The target was a DNA-binding transcriptional regulator of the MarR family from Bacteroidota, and the sequence used may represent only one domain of the protein.

Target sequence: MPLEKDIKQKSFKNPYNKLTVNLMYTNGWLTNRYAQILKPYKLSKPQYNVLKILHQIYPQPANINFIIERMVDKMSNVSRLVDKLIAKQLVIKVKSTEDLRSVNVALTAKGVILLQELSSKIVESEINFIGLNEAETDLLNSLLEKTRNYKIINP

Starting minibinder, 91 residues: MTKKEKYLKEFEKIAKELIEFAFPDDEEGTKLFLEIFDEIKEEFVDKAIKILDTKYPNFSDEEKFLQFSIMAQVELVKIYQEVKEKLKKLQ

Structure prediction before any mutation:
């Protein structure tokens, strides 16, 4: 279904205008897809992203700044996300081994097990709902990267 | 209560919570998990106390207990993985 029909627009000013709206619409569409996958697990996508970041160094604890630096959405409230994950018993607070006064966070066994199951489900689901072959997907990734890096190359 | 008894109680508490989460209504998975857990739990706690006293001599008893929680979580993931492998082989 073309974007014009999806948002009930007659036309766009030009293809660049259509692209900016299309990217925003597609982001909303992806967000809804992930929400559907995560719903049985009672997780938001940012909560899932925090679990993935903690898994990178599992079983080592991480401080909040480690998580912040690795978030895709830099506007996320990581402390609040962590508090919700602690309430779900997927993350625990621990003392830092380097600074006994500071507090770090680590995955629980529940967190690891849930993440392992969920990660394979997300990978399988992405292959199915993207609906592009590998060559098309590689090209789209390259074009998105090119778009974001244009000003760096042509200041 | 001795340090070993306190740590073992915590390990047993975390294990019970994990079994209820990972094997709901799964008698075979629960049974296999408990068999492995009951076999290793005392040796694990003994080794964990030795590691914590050696690696973190300056930690308070409370700080060592919190660190033990992490070690217990990691060990329970290993037991879980072994149970999953055994369940696959029974099919």
């Amino acid at each position: 279904m073309p974007l014009e029909k999806d948002i009930k627009q007659k036309s766009f000013k030009n293809p660049y205008n259509k692209l900016t709206v299309n990217l925003m619409y597609t982001n909303g569409w992806l967000t809804n897809r992930y929400a559907q996958i995560l719903k049985p697990y009672k997780l938001s996508k940012p909560q899932y992203n925090v679990l993935k970041i903690l898994h990178q160094i599992y079983p080592q604890p991480a401080n909040i700044n480690f998580i912040i630096e690795r978030m895709v959405d830099k506007m996320s409230n990581v402390s609040r996300l962590v508090d919700k994950l602690i309430a779900k018993q997927l993350v625990i607070k621990v003392k830092s081994t380097e600074d006994l006064r500071s507090v770090n966070v680590a995955l629980t066994a529940k967190g690891v097990i849930l993440l392992q199951e969920l990660s394979s489900k997300i990978v399988e689901s992405e292959i199915n709902f993207i609906g592009l072959n590998e060559a098309e997907t590689d090209l789209l990734n390259s074009l998105l990267e090119k778009t974001r890096n244009y000003k760096i190359i042509n200041p | 209560m001795t340090k070993k008894e306190k740590y073992l109680k915590e390990f047993e508490k975390i294990a019970k919570e994990l079994i209820e989460f990972a094997f709901p209504d799964d008698e075979e998975g629960t049974k296999l998990f408990l068999e492995i857990f009951d076999e290793i739990k005392e040796e694990f706690v003994d080794k964990a106390i030795k590691i914590l006293d050696t690696k973190y001599p300056n930690f308070s008893d409370e700080e060592k207990f919190l660190q033990f929680s992490i070690m217990a979580q990691v060990e329970l993931v290993k037991i879980y993985q072994e149970v999953k492998e055994k369940l696959k082989k029974l099919q």

The site on the target comprised a helical face (Ala109, Lys110, Val112, Ile113, Leu114 and Gln116), adjoining strands (Ile92 to Lys95, Ala106 and Leu107) and loop residues (Tyr58, Pro59, Pro61, Gln89 and Thr108). The binder approached it with its first and third helices and a loop. All structures and binding outcomes described here were computed, and none was measured experimentally. Each step was made on, and compared with, the current lead, the best design up to that point.

## Step 1: Tyr80→Val

Owing to Tyr80→Val, the complex was predicted to weaken. Both side chains, in the binder's third helix, rested against target Ile113, and binder Gln73 gained a contact with target Ala109 in the variant. The smaller valine probably covered the isoleucine less fully than the aromatic ring had. The starting design remained the lead.

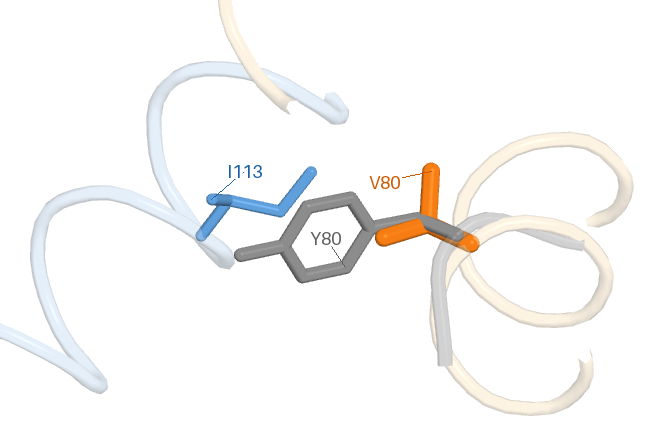
Tyr80→Val beside target Ile113, with the old side chain in gray, the new one in orange and target residues in blue. Here and below, any dashes link polar atoms that lie close in one sampled model; some don't hold up in repeat predictions, and the text doesn't count them.

## Step 2: Phe21→Lys/Gln73→Leu

Bearing Phe21→Lys/Gln73→Leu, the binder was expected to bind far less strongly, and it could not be placed reliably on the target. Phe21, in the first helix, had lain against target Lys110, Ile113 and Leu114, where a positive charge would seem poorly suited. Gln73 had touched target Thr108 and hydrogen-bonded to the Ala109 backbone, which a leucine side chain cannot do. Either loss could have been responsible, and both mutations were discarded.

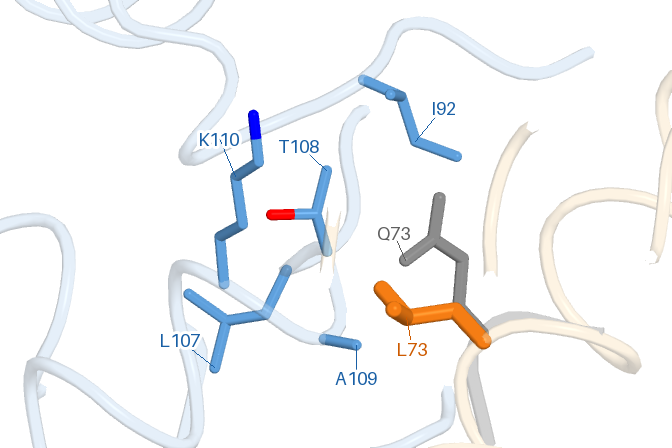
Gln73→Leu, overlaid on the earlier pose, with target Ile92, Leu107, Thr108, Ala109 and Lys110.

## Step 3: Lys3→Leu/Gln73→His

For Lys3→Leu/Gln73→His, the prediction was enhanced binding. Position 3, in the first helix, made no persistent target contact as either residue. His73 preserved the contact with target Thr108 and the hydrogen bond to the Ala109 backbone, and also packed against Ala109. An imidazole ring offers both a polar group and a flat surface, making it the more plausible cause, although neither mutation was tested alone. Both were carried forward in the new lead.

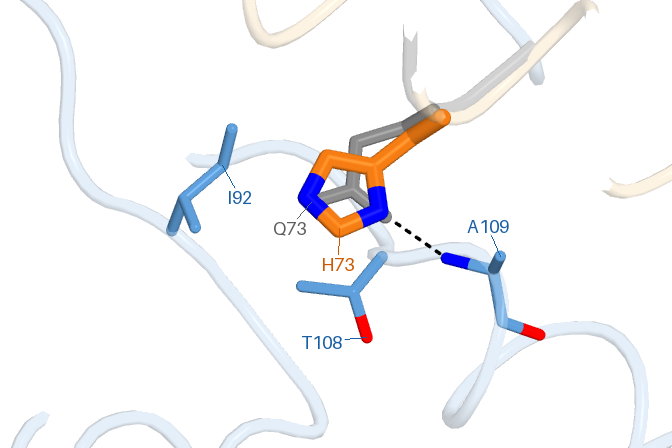
Gln73→His with target Ile92, Thr108 and Ala109.

## Step 4: Leu18→Gln/His73→Thr

With Leu18→Gln/His73→Thr, the modelled complex weakened greatly and had no dependable binding geometry. Leu18, in the first helix, had contacted target Ala109 and Ile113, a nonpolar patch ill suited to an amide. Threonine may also have been too short to reach the target backbone as His73 did. These effects could not be separated, and the lead was unchanged.

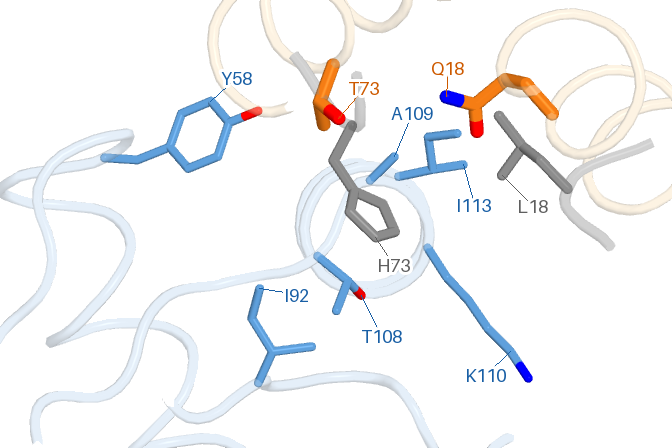
Leu18→Gln/His73→Thr with target Tyr58, Ile92, Thr108, Ala109, Lys110 and Ile113.

## Step 5: Leu18→Tyr

Carrying Leu18→Tyr alone, the binder was predicted to bind much less strongly, again without a reliable placement. The space beside target Ala109 and Ile113 presumably accommodated leucine but not a larger, rigid ring bearing a hydroxyl group. Leu18 was retained.

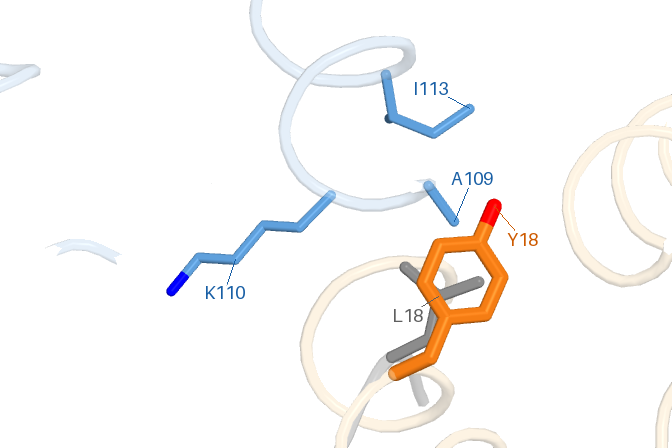
Leu18→Tyr with target Ala109, Lys110 and Ile113.

## Step 6: Glu17→Trp

Glu17→Trp was computed to reduce binding. The glutamate, in the first helix, had only grazed target Gln89, whereas tryptophan packed against it, so the contacts did not explain the decline. Possibly a large hydrophobic ring suited this polar edge poorly, or the negative charge had been useful near target Lys110. The mutation was dropped.

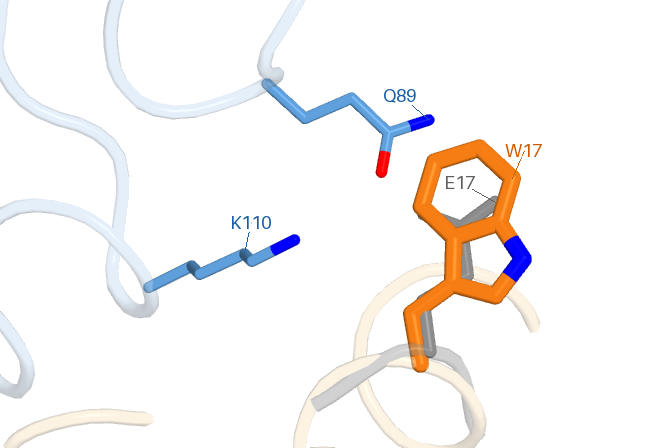
Glu17→Trp with target Gln89 and Lys110.

## Step 7: Val77→Ala

As a result of Val77→Ala, the predicted complex weakened sharply, and its arrangement became uncertain. Val77, in the third helix, had sat against target Ala109 and Val112. Removing its branching methyl groups probably left a gap in the hydrophobic part of the interface, and the valine was kept.

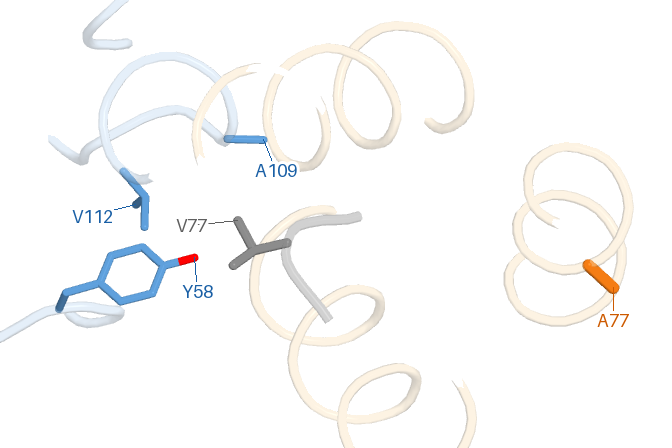
Val77→Ala, superimposed on the earlier pose, with target Tyr58, Ala109 and Val112.

## Step 8: Ile70→Leu

Bearing Ile70→Leu, the binder was predicted to bind more strongly. Isoleucine, in the third helix, had contacted Ile92 and Val94 on the target's strands. Leucine held these contacts and also reached Pro61 and Ala106, while binder Phe59 gained a contact with target Lys95. Since the two residues are isomers, the benefit probably came from shape, with leucine branching farther from the backbone and fitting this nonpolar surface more fully. This variant became the current lead.

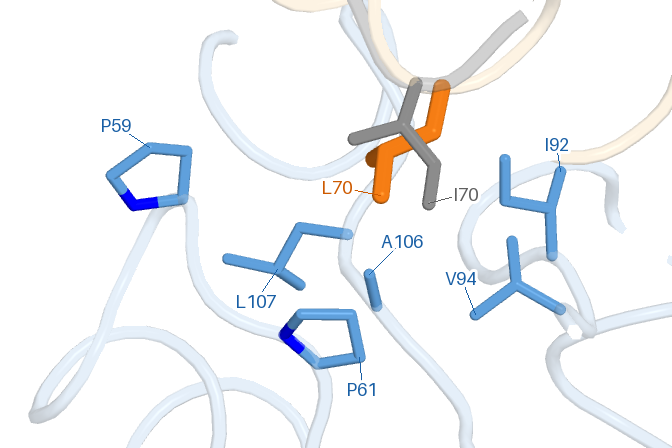
Ile70→Leu with target Pro59, Pro61, Ile92, Val94, Ala106 and Leu107.

## Step 9: Met71→Phe

The prediction for Met71→Phe was greatly reduced binding, with no trustworthy model of the complex. Met71 had no sustained target contact, so the interface offered no direct explanation. A rigid ring in place of the flexible methionine may have disturbed the binder's own packing around the third helix. The mutation was not adopted.

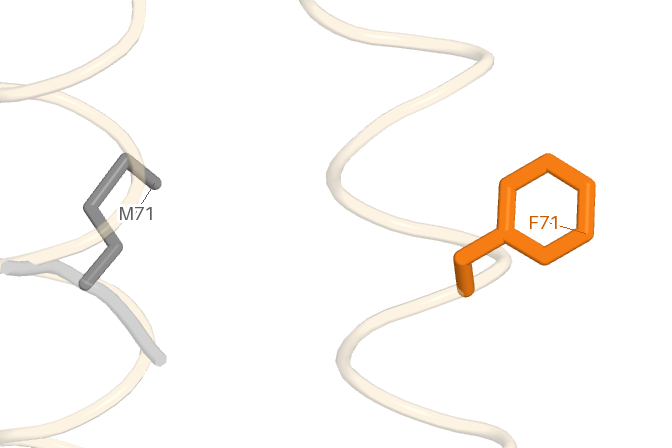
Met71→Phe, laid onto the earlier pose, with no target residue near enough to be drawn.

## Step 10: Gln67→Arg/Lys86→Ile

With Gln67→Arg/Lys86→Ile, both in the third helix, the modelled complex stayed about as strong as before. Gln67 had only brushed target Val94, whereas arginine packed against it and hydrogen-bonded to the Lys95 backbone. Position 86 had no consistent target contact before or after. The added interactions brought no evident advantage, and the lead stood.

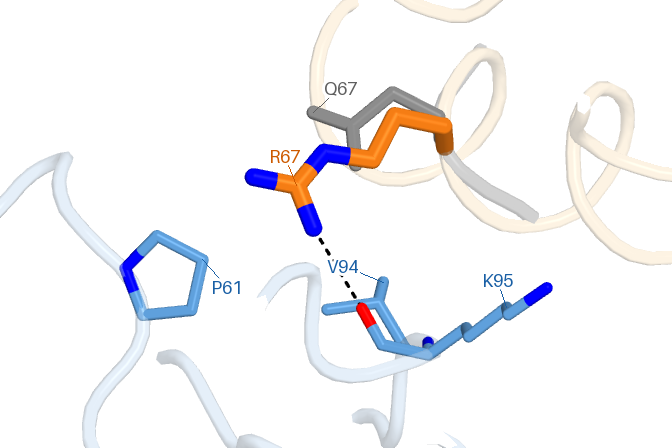
Gln67→Arg with target Pro61, Val94 and Lys95.

## Step 11: Ser69→Asn

Carrying Ser69→Asn, the binder was expected to bind with essentially unchanged strength. Both small polar residues, in the third helix, made only marginal contact with target Ile92, suggesting that neither contributed much to the interface. Ser69 remained in the lead.

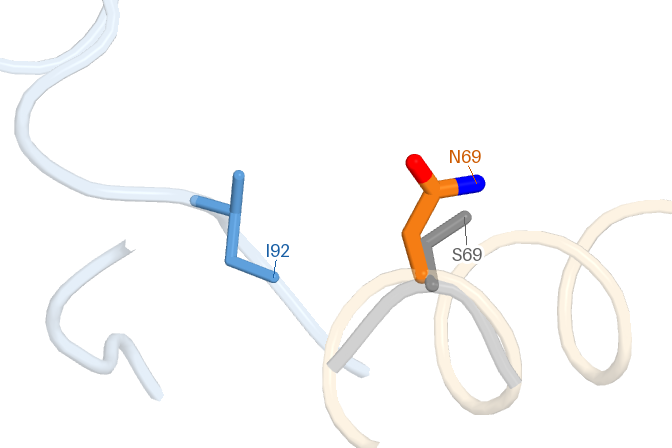
Ser69→Asn beside target Ile92.

## Step 12: Gln67→Arg

Examined alone, Gln67→Arg made little difference to predicted binding. Arginine again lay against target Val94 and bonded to the Lys95 backbone. The cost of ordering a long, charged side chain near a target lysine may have offset these interactions. The result also suggested that Lys86→Ile had not masked a gain in step 10. The lead was unchanged.

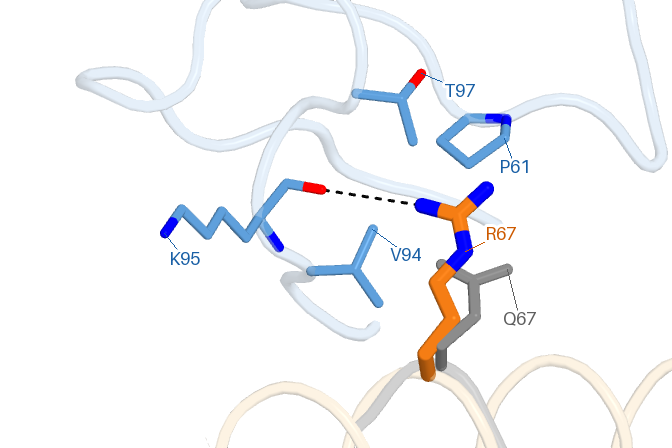
Gln67→Arg with target Pro61, Val94, Lys95 and Thr97.

## Step 13: Asn58→Asp/Gln67→Arg

Following Asn58→Asp/Gln67→Arg, the computed complex remained about as stable as that of the lead. Position 58, in a binder loop, had no regular target contact in either form. Arg67 still met target Val94, but its backbone hydrogen bond was absent, which suggested that this bond mattered little. Neither mutation was kept.

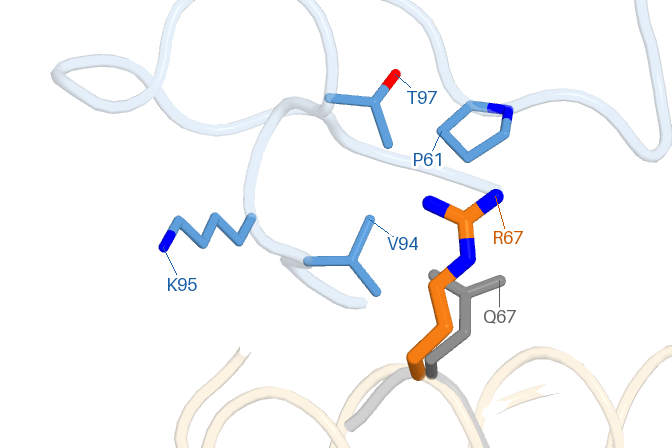
Gln67→Arg and the surrounding target residues Pro61, Val94, Lys95 and Thr97.

## Step 14: Gln67→Asn

Bearing Gln67→Asn, the binder was predicted to bind far less strongly and could not be positioned with confidence. The glutamine's slight contact with target Val94 hardly accounted for so large an effect. Glutamine and arginine are both longer than asparagine and more favorable in helices, so reach or helix stability may have mattered. Gln67 was retained.

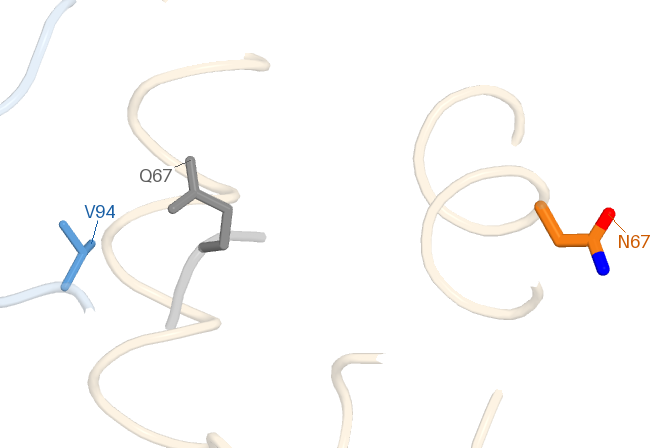
Gln67→Asn, overlaid on the earlier pose, beside target Val94.

## Step 15: Ile14→Leu/Glu75→Gln

For Ile14→Leu/Glu75→Gln, the prediction was a large loss of binding, with no reliable placement on the target. Neither Ile14 in the first helix nor Glu75 in the third had steadily contacted the target. Altered packing or charge interactions within the binder were possible causes, but neither mutation could be singled out. Both were discarded.

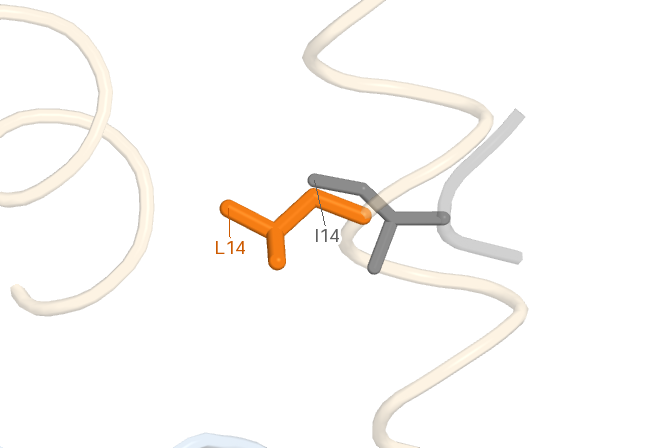
Ile14→Leu, superimposed on the earlier pose, with no target residue close enough to be shown.

## The final design and the preferences of the site

The best design overall was that of step 8, carrying Lys3→Leu/Ile70→Leu/Gln73→His. Its interface was modelled with confidence, and its predicted binding was far stronger than that of the starting design.

Final sequence: MTLKEKYLKEFEKIAKELIEFAFPDDEEGTKLFLEIFDEIKEEFVDKAIKILDTKYPNFSDEEKFLQFSLMAHVELVKIYQEVKEKLKKLQ

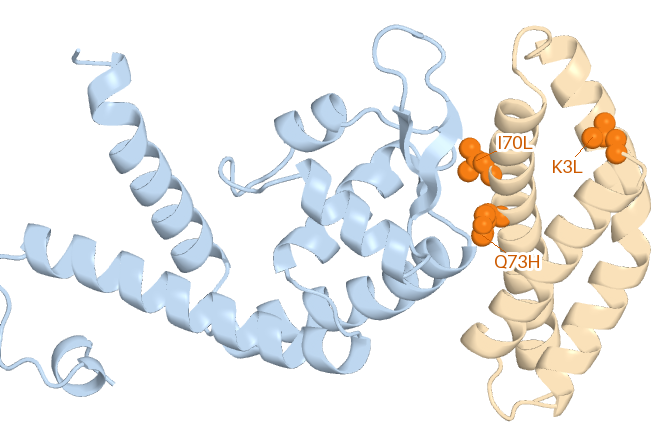
The whole final complex, with the target in pale blue, the binder in pale orange and side chains differing from the start as orange spheres.

The predictions favored closely fitted, largely nonpolar side chains against the target helix: binder Leu18 on Ala109, Lys110 and Ile113, Phe21 on Lys110, Ile113 and Leu114, Val77 on Ala109 and Val112, and the ring of Tyr80 on Ile113. On the target's strands and neighboring loop, leucine was preferred to isoleucine at binder position 70. At binder position 73, the best designs had histidine, which combined packing with a hydrogen bond to the target's Ala109 backbone. Binder Val74 on target Pro59, and binder Phe59 and Glu63 on target Lys95, completed the interface, with Glu63 forming a salt bridge, although these positions were never varied.

The predictions argued against smaller side chains at binder positions 77 and 80, bulky aromatics at 17, 18 and 71, and asparagine at 67, where glutamine or arginine served about equally. Lys21, Gln18, Leu73, Thr73, Leu14 and Gln75 were also suspect, but appeared only in paired mutations. Added contacts at the margin brought no predicted gain, whereas a better fit on the target's hydrophobic surface did.